Client: The target is small ubiquitin-related modifier 1-like, from Pentapetalae: MSASGERGNQEEEKPVANQGLYIELNVNDQWGNKVYFKMKRTGQLGTLLNAYCDRQSVDIKTIVFLFDGRLLRAHLTPDELDMKDGDAIDAMLQQIGGGFQFL

The starting nanobody, numbered sequentially, is: QVQLVESGGGSVQAGGSLRLSCAASGYTSSLDTMGWFRQAPGKEREGVAALYTANGTTYYADSVKGRFTVSLDNAKNTVYLQMNSLKPEDTALYYCAASSGYSIDILNLDLFDYWGQGTQVTVSA

The predicted pose of the binder on its target:
Amino acid sequence: MSASGERGNQEEEKPVANQGLYIELNVNDQWGNKVYFKMKRTGQLGTLLNAYCDRQSVDIKTIVFLFDGRLLRAHLTPDELDMKDGDAIDAMLQQIGGGFQFL
Amino acid sequence: QVQLVESGGGSVQAGGSLRLSCAASGYTSSLDTMGWFRQAPGKEREGVAALYTANGTTYYADSVKGRFTVSLDNAKNTVYLQMNSLKPEDTALYYCAASSGYSIDILNLDLFDYWGQGTQVTVSA
């Protein structure tokens, strides 16, 4: 019991049935850039989406977020969407009225 | 290896100020979240203040808002904690912490990968 739990390297002692309380997710933009996030599986994904937009200095209203091809709703949690470690959220610029996309 | 080295701790009377520094080495370009935690005698370690390194956005525990300021000097790979209007309740061992990803619950110690050894802050009445 002498190992410090505050250093974040105790995942080896997690209960097998629960897979752990935290999840690592990434957000991929249209250009292939990835930003990695860590959150509770029960946390609302809207917090992650806001953090992403703050990092990119963009208005969240200009970005469409997709998981498995479906629009990601901010109030859902990773557990509710059955997300796994390493899963990706796609961040896509909304199309401007002329149909342009950035890739 | 990432190393975090705290300095600037010490003893001060209530109402005084201290500035803590945390120099990061060995992995500074990929430390996305940095912050300060503290552990008072007989209490659990708690988050104090943290920031995201890419844009400098800061977060504070309610108990320190308005009194403490966290900041980053990217040129020196150093995060600071300016502590003003110190109270005896602020007496604790203060730890610098960092993560190589964006920790969504930014003051949640379980989401930080790297930790310093701590620097003692003692505030006398």
């Amino acid at each position: 019991m002498s190992a410090s739990g505050e250093r974040g390297n105790q995942e080896e002692e997690k209960p097998v049935a629960n897979q752990g309380l935290y999840i690592e997710l990434n957000v991929n933009d249209q250009w292939g850039n990835k930003v990695y996030f860590k959150m509770k599986r029960t946390g609302q994904l809207g917090t992650l989406l806001n953090a992403y937009c703050d990092r990119q200095s963009v208005d969240i209203k200009t970005i469409v977020f997709l998981f498995d091809g479906r629009l990601l709703r901010a109030h859902l949690t990773p557990d509710e969407l059955d997300m796994k470690d390493g899963d990706a959220i796609d961040a896509m610029l909304q199309q401007i009225g002329g149909g342009f996309q950035f890739l | 290896q990432v190393q975090l080295v705290e300095s600037g701790g010490g003893s001060v009377q209530a109402g005084g100020s201290l500035r803590l520094s945390c120099a990061a080495s060995g992995y500074t370009s990929s430390l996305d979240t940095m912050g300060w935690f503290r552990q008072a005698p007989g209490k659990e370690r708690e988050g104090v203040a943290a920031l995201y390194t890419a844009n400098g956005t800061t977060y504070y525990a309610d108990s320190v808002k308005g009194r403490f300021t966290v900041s980053l000097d990217n040129a020196k790979n150093t995060v600071y904690l300016q502590m003003n209007s110190l109270k005896p309740e602020d007496t604790a061992l203060y730890y610098c912490a960092a993560s190589s990803g964006y920790s969504i619950d930014i003051l949640n110690l379980d989401l930080f990968d790297y930790w310093g050894q701590g620097t003692q802050v003692t505030v006398s009445a």

Consultant: Every structure and outcome here is a computed prediction, with no binding measurements behind it.

Client: The binder's I104, in CDR3, nestles against target F37, K38, M39, T47 and L48, with a backbone hydrogen bond to K38. What would you expect from I104F?

Consultant: Much weaker binding is expected. The candidate has no reliable placement on the target, perhaps because the ring fits this largely hydrophobic pocket poorly.

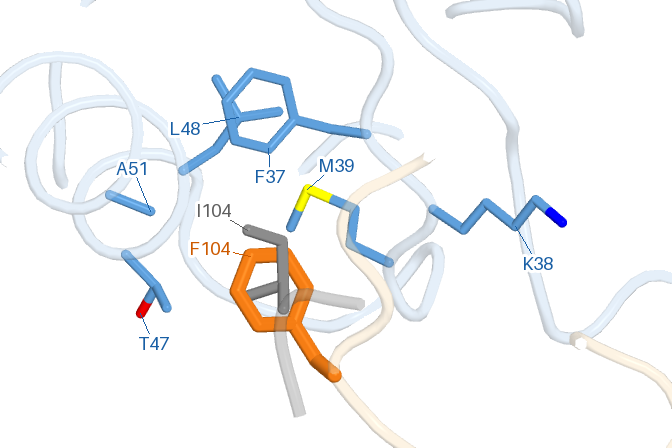
I104F near target F37, M39 and L48, with the old side chain gray, the new one orange and target residues blue. Here and below, any dashes link polar atoms that lie close in one sampled model; the discussion ignores those that don't recur across predictions.

Client: Binder F112, also in CDR3, makes no lasting target contact. Evaluate F112A.

Consultant: Predicted affinity decreases, and the binding position becomes uncertain. The ring may support the loop from within the nanobody.

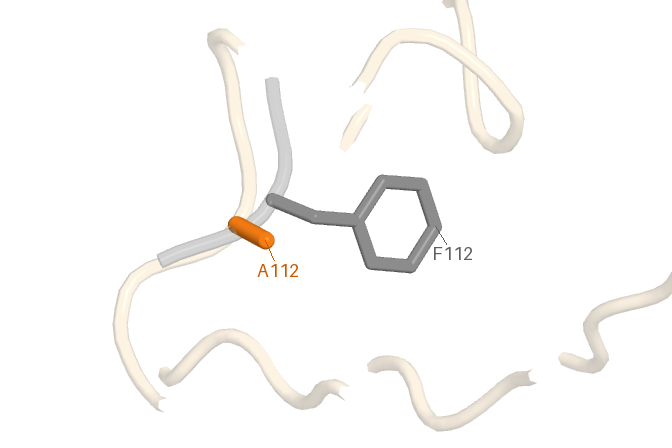
F112A, with no target residue close enough to draw.

Client: Back in the pocket by target F37 and L48, rate I104W for predicted affinity.

Consultant: Strongly negative, most likely. No dependable complex emerges, and tryptophan is presumably too bulky.

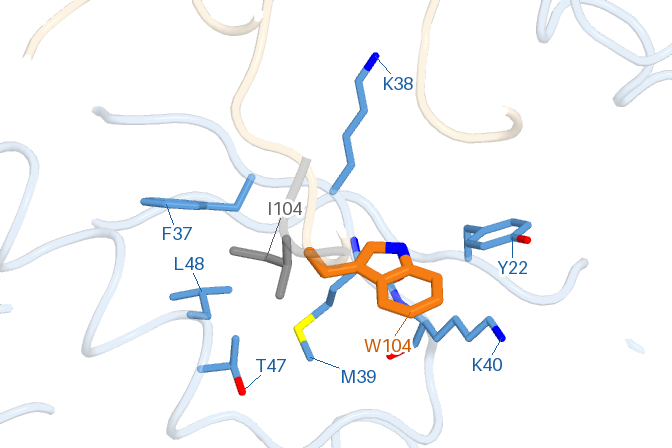
I104W overlaid on the earlier pose, near target F37, M39 and L48.

Client: Binder S103 only grazes target K38. Is weaker binding predicted with S103L?

Consultant: No, much better binding is predicted, making this the best design so far. Leucine lies against K38, probably covering the hydrocarbon part of the lysine. The binder repositions, and its L111 loses contact with K38.

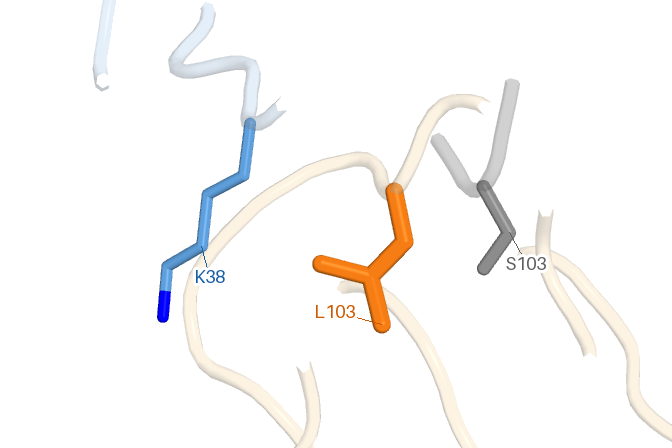
S103L beside target K38.

Client: With L103 carried forward, binder D110 touches and hydrogen-bonds to target Y22. What would you expect from D110E?

Consultant: Roughly unchanged binding is expected, so D110 stays. Glutamate keeps both interactions, suggesting the extra length is tolerated. Elsewhere, binder N108 meets Y22 and L111 gains a backbone hydrogen bond to target K38, while I104 loses target F37.

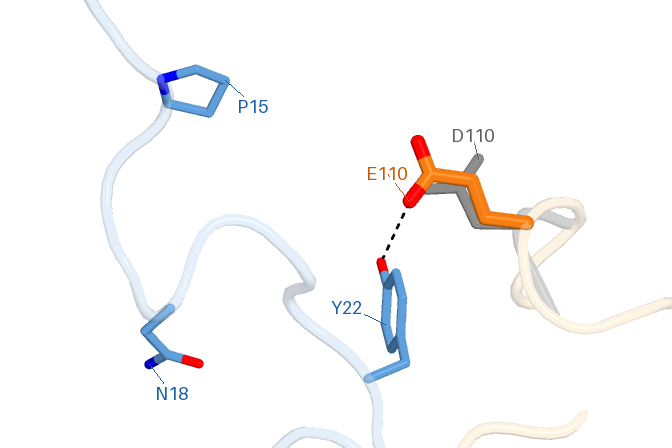
D110E near target P15, N18 and Y22.

Client: Evaluate F112M, at the binder position lacking steady target contact.

Consultant: Computed affinity decreases. Methionine makes no steady contact either, but binder Y102 gains target A51 while losing V35 and a hydrogen bond to R55. That fits an indirect role for F112 in shaping the loop.

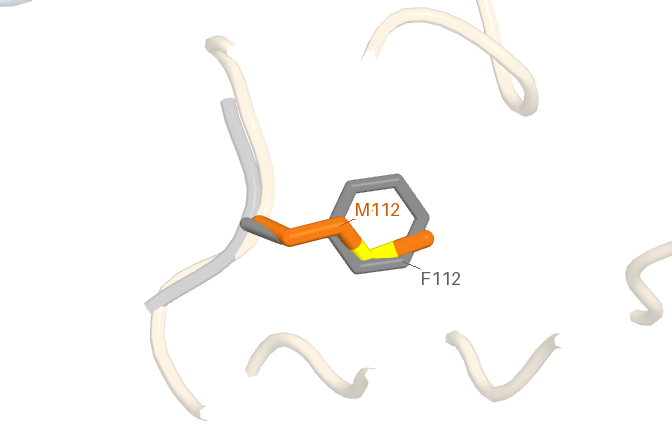
F112M, with no target residue within drawing range.

Client: Binder I104 now contacts target F37, M39, T47 and L48, keeping its backbone bond to K38. Rate I104W with L103 present.

Consultant: Strongly negative again, most likely. The model finds no convincing arrangement, so the neighboring leucine apparently makes no room for tryptophan.

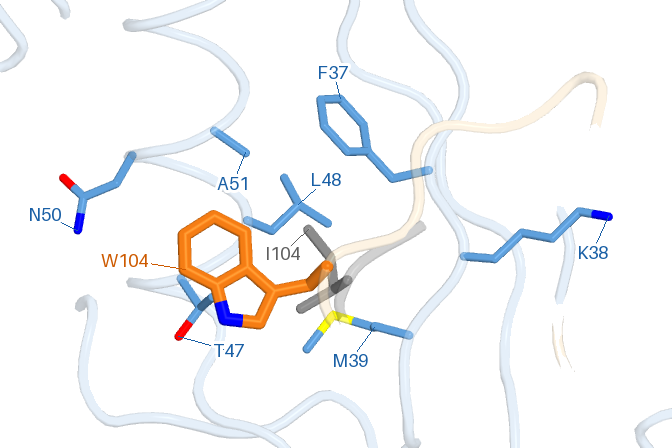
I104W overlaid on the earlier pose, near target F37, T47 and L48.

Client: Binder Y102 touches target V35, F37 and R55, hydrogen-bonds to R55, and pairs its backbone with Y36 and K38. Is weaker binding expected with Y102I?

Consultant: No, better binding is expected, and this becomes the best design so far. The binder shifts, keeping the backbone pairing and the contacts with F37 and R55 but losing V35 and the R55 hydrogen bond. Isoleucine is hydrophobic and favors extended strands, which may suit pairing with the target's strand.

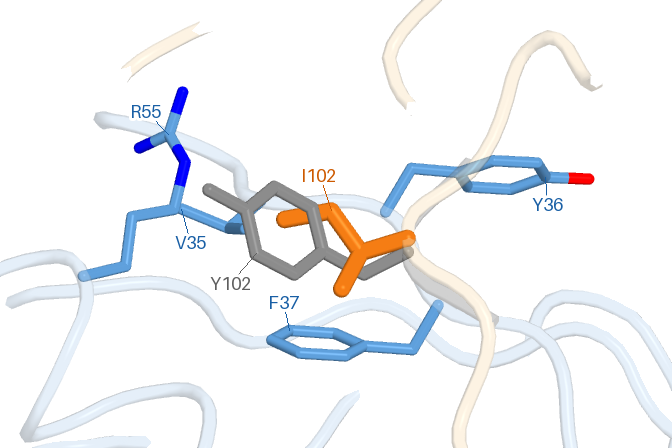
Y102I near target V35, Y36, F37 and R55.

Client: Keeping L103 and I102, what would you expect from I104V, in the pocket of target F37, M39, T47 and L48?

Consultant: Much weaker binding is expected. Valine retains those contacts and the backbone bond, and as the binder moves, its Y52 and N55 reach target R55. The contacts don't explain the loss, though valine may underfill a pocket that the aromatics overfill.

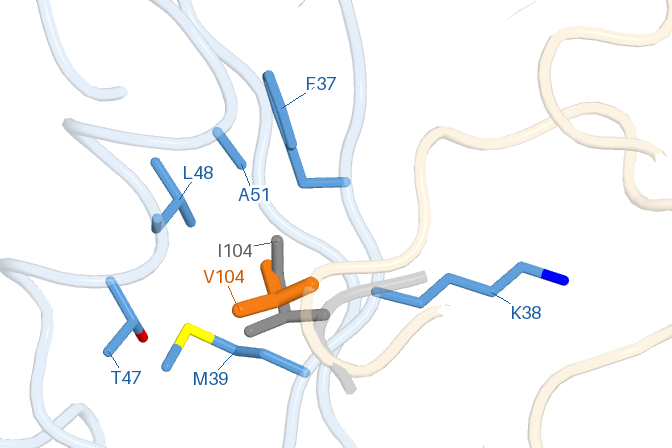
I104V near target F37, M39, T47 and L48.

Client: Evaluate D110S, replacing the aspartate that hydrogen-bonds to target Y22.

Consultant: There is no discernible effect on predicted affinity, and D110 remains. In a shifted arrangement, serine touches Y22 without the hydrogen bond, suggesting that neither bond nor charge matters much here.

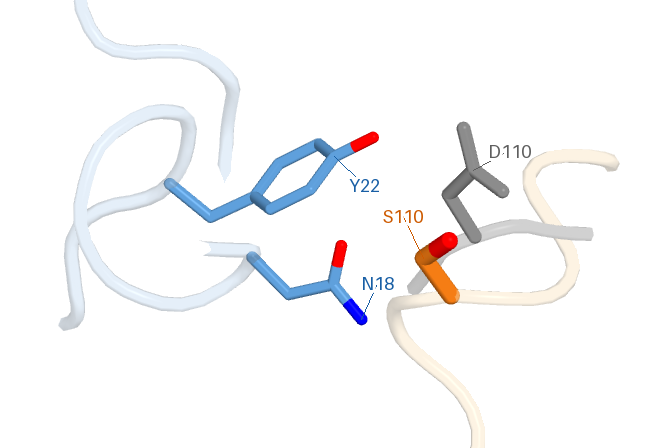
D110S near target N18 and Y22.

Client: Binder L111, in CDR3, rests against target Y22. Rate L111F.

Consultant: Strongly negative, most likely. Phenylalanine keeps Y22 and adds target K38 and M39, plus a backbone hydrogen bond to K38. Those gains don't account for the result, although the binder moves and accommodating the ring may strain the fit.

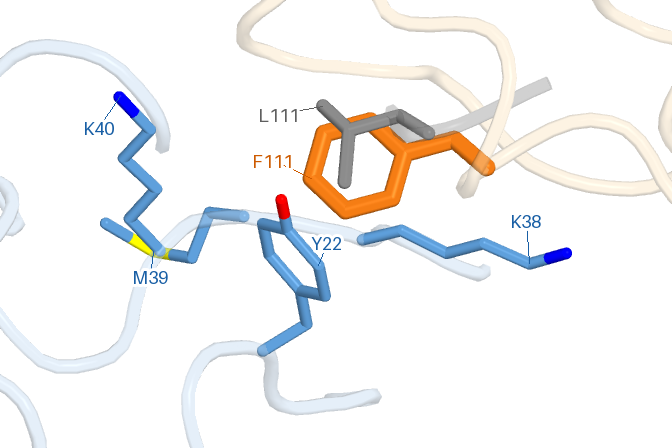
L111F near target Y22, K38 and M39.

Client: Binder I102 lies against target F37 and R55 and pairs with the Y36 and K38 backbone. Is weaker binding predicted with I102T?

Consultant: Yes, much weaker binding is predicted. The binder resettles with those contacts intact, adding a threonine hydrogen bond to R55 and contact between its I104 and target K38. Threonine also favors strands, so the likely cost is a smaller, polar side chain beside F37.

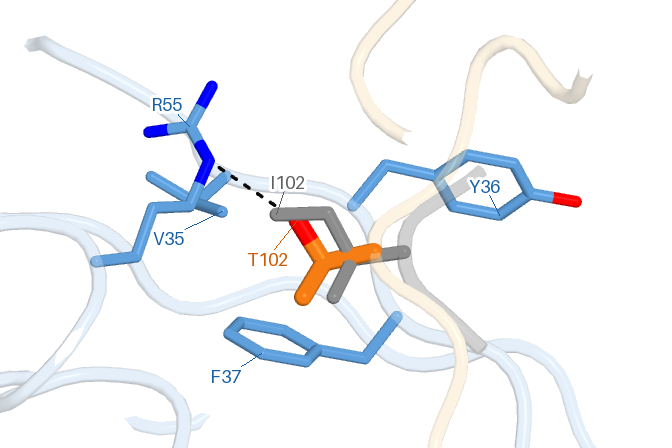
I102T near target V35, F37 and R55.

Client: What would you expect from L111P, replacing the leucine against target Y22?

Consultant: Weaker binding is expected. Proline touches Y22 and K38 and makes a backbone hydrogen bond to K38, but the binder shifts and its D110 loses the Y22 bond. Since D110S tolerates that loss, an altered loop shape seems the likelier cause.

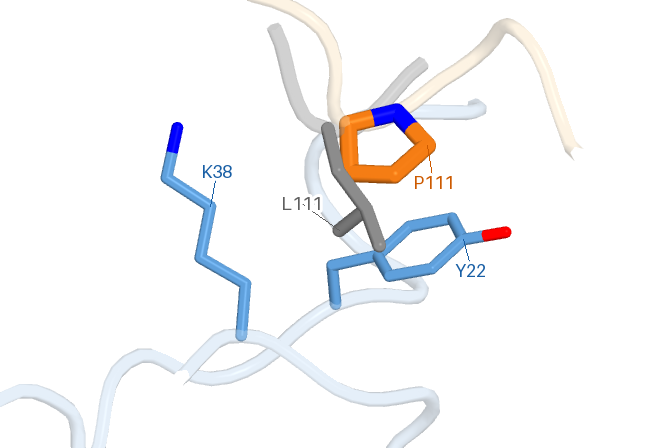
L111P near target Y22 and K38.

Client: Binder L103 leans on target K38. Evaluate L103D.

Consultant: Predicted affinity decreases sharply, and the candidate cannot be placed reliably. An acid beside lysine sounds attractive, but this position seems to need nonpolar contact along the lysine's stem.

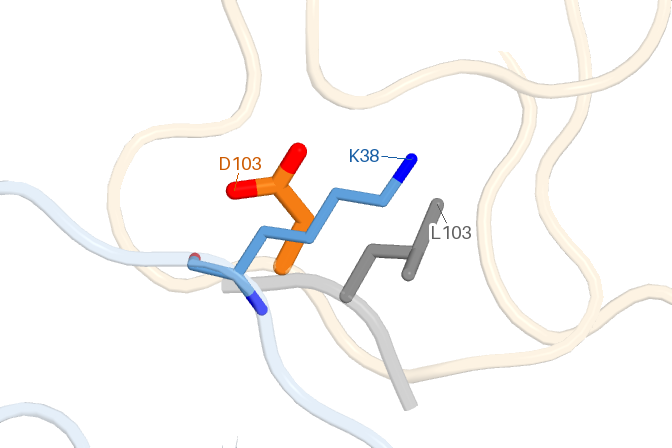
L103D beside target K38.

Client: Rate I102L, replacing the isoleucine against target F37 and R55.

Consultant: Negative, most likely. The binder adjusts, and leucine keeps those contacts and the backbone pairing while adding target V35. Hydrophobicity alone seems insufficient, and isoleucine's branch near the backbone may hold the strand better.

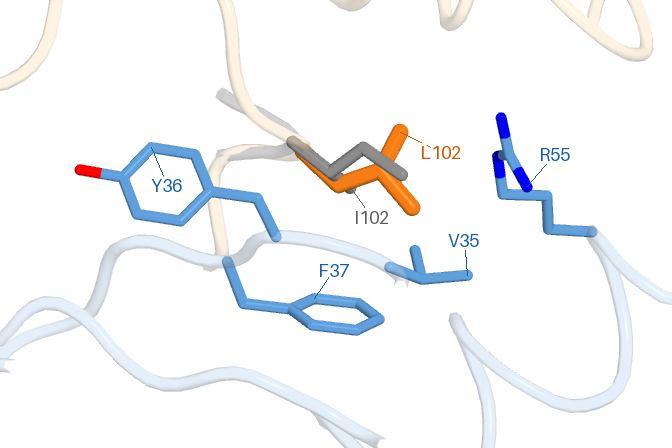
I102L near target V35, F37 and R55.

Client: Binder G101, in CDR3, just brushes target Y36. Is weaker binding expected with G101F?

Consultant: No, better binding is predicted, and this is now the best design so far. The new residue contacts target E24, Y36, F37 and K38, probably covering strand surface that glycine leaves bare. As the binder shifts, its L111 regains K38 and its S99 loses a hydrogen bond to that lysine.

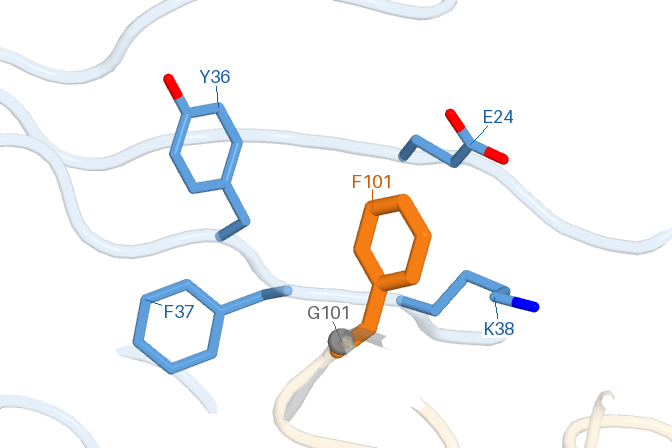
G101F near target E24, Y36, F37 and K38.

Client: With F101 included, binder I102 touches target V35, F37 and R55 and still pairs with Y36 and K38. What would you expect from I102P?

Consultant: Much weaker binding is expected, with no trustworthy binding position. Proline lacks a backbone amide hydrogen and bends strands, so it likely breaks the pairing.

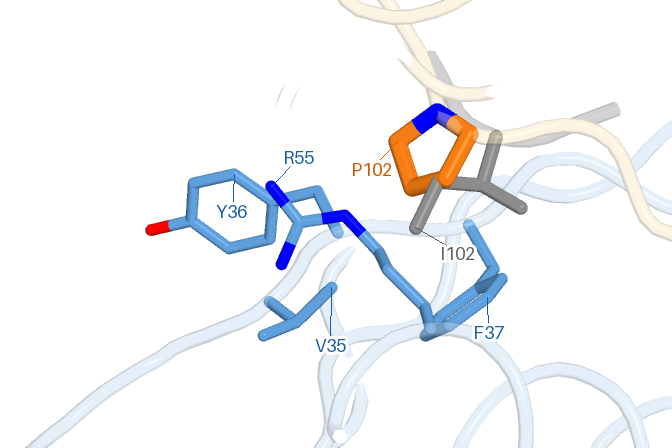
I102P near target V35, Y36, F37 and R55.

Client: Binder A54, in CDR2, sits against target R55. Evaluate A54G.

Consultant: There is no discernible effect on computed affinity, so A54 stays. Glycine scarcely reaches R55, while binder L111 gains target M39. The methyl group seems to contribute little.

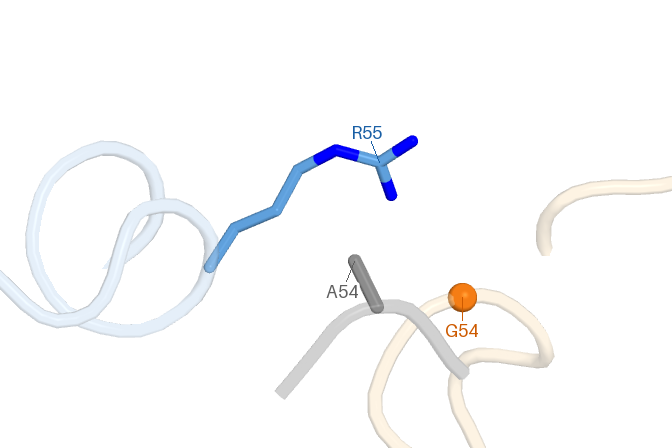
A54G beside target R55.

Client: Which design is best overall?

Consultant: The one with substitutions G101F, Y102I and S103L, which has a confidently modelled interface and is predicted to bind far better than the start: QVQLVESGGGSVQAGGSLRLSCAASGYTSSLDTMGWFRQAPGKEREGVAALYTANGTTYYADSVKGRFTVSLDNAKNTVYLQMNSLKPEDTALYYCAASSFILIDILNLDLFDYWGQGTQVTVSA

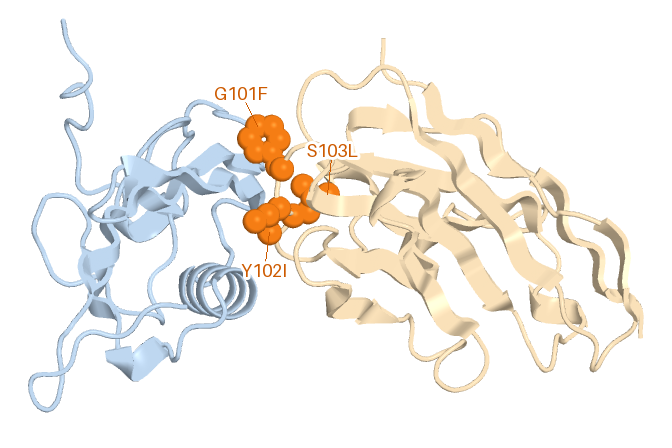
The final complex, with the target pale blue, the binder pale orange and side chains that differ from the start as orange spheres.

Client: What does this target want from a binder?

Consultant: The predictions favor a CDR3 that pairs its backbone with target Y36 and K38 and covers the surrounding surface with well-fitted hydrophobic side chains. That means phenylalanine at binder position 101 over the strands, isoleucine at 102 against F37 and R55, leucine at 103 along K38, and isoleucine at 104 among F37, M39, T47 and L48.

They also favor keeping binder L111 against target Y22, and F112 as probable loop support. Binder D32 and D113 form modelled salt bridges with target R55 and K38 respectively, though their importance is untested. Binder positions 54 and 110 tolerate the changes tried.

The predictions argue against aromatics or valine at 104, aspartate at 103, threonine, leucine or proline at 102, and phenylalanine or proline at 111. Several of these add contacts yet fare worse, so fit appears to matter more than extra contacts.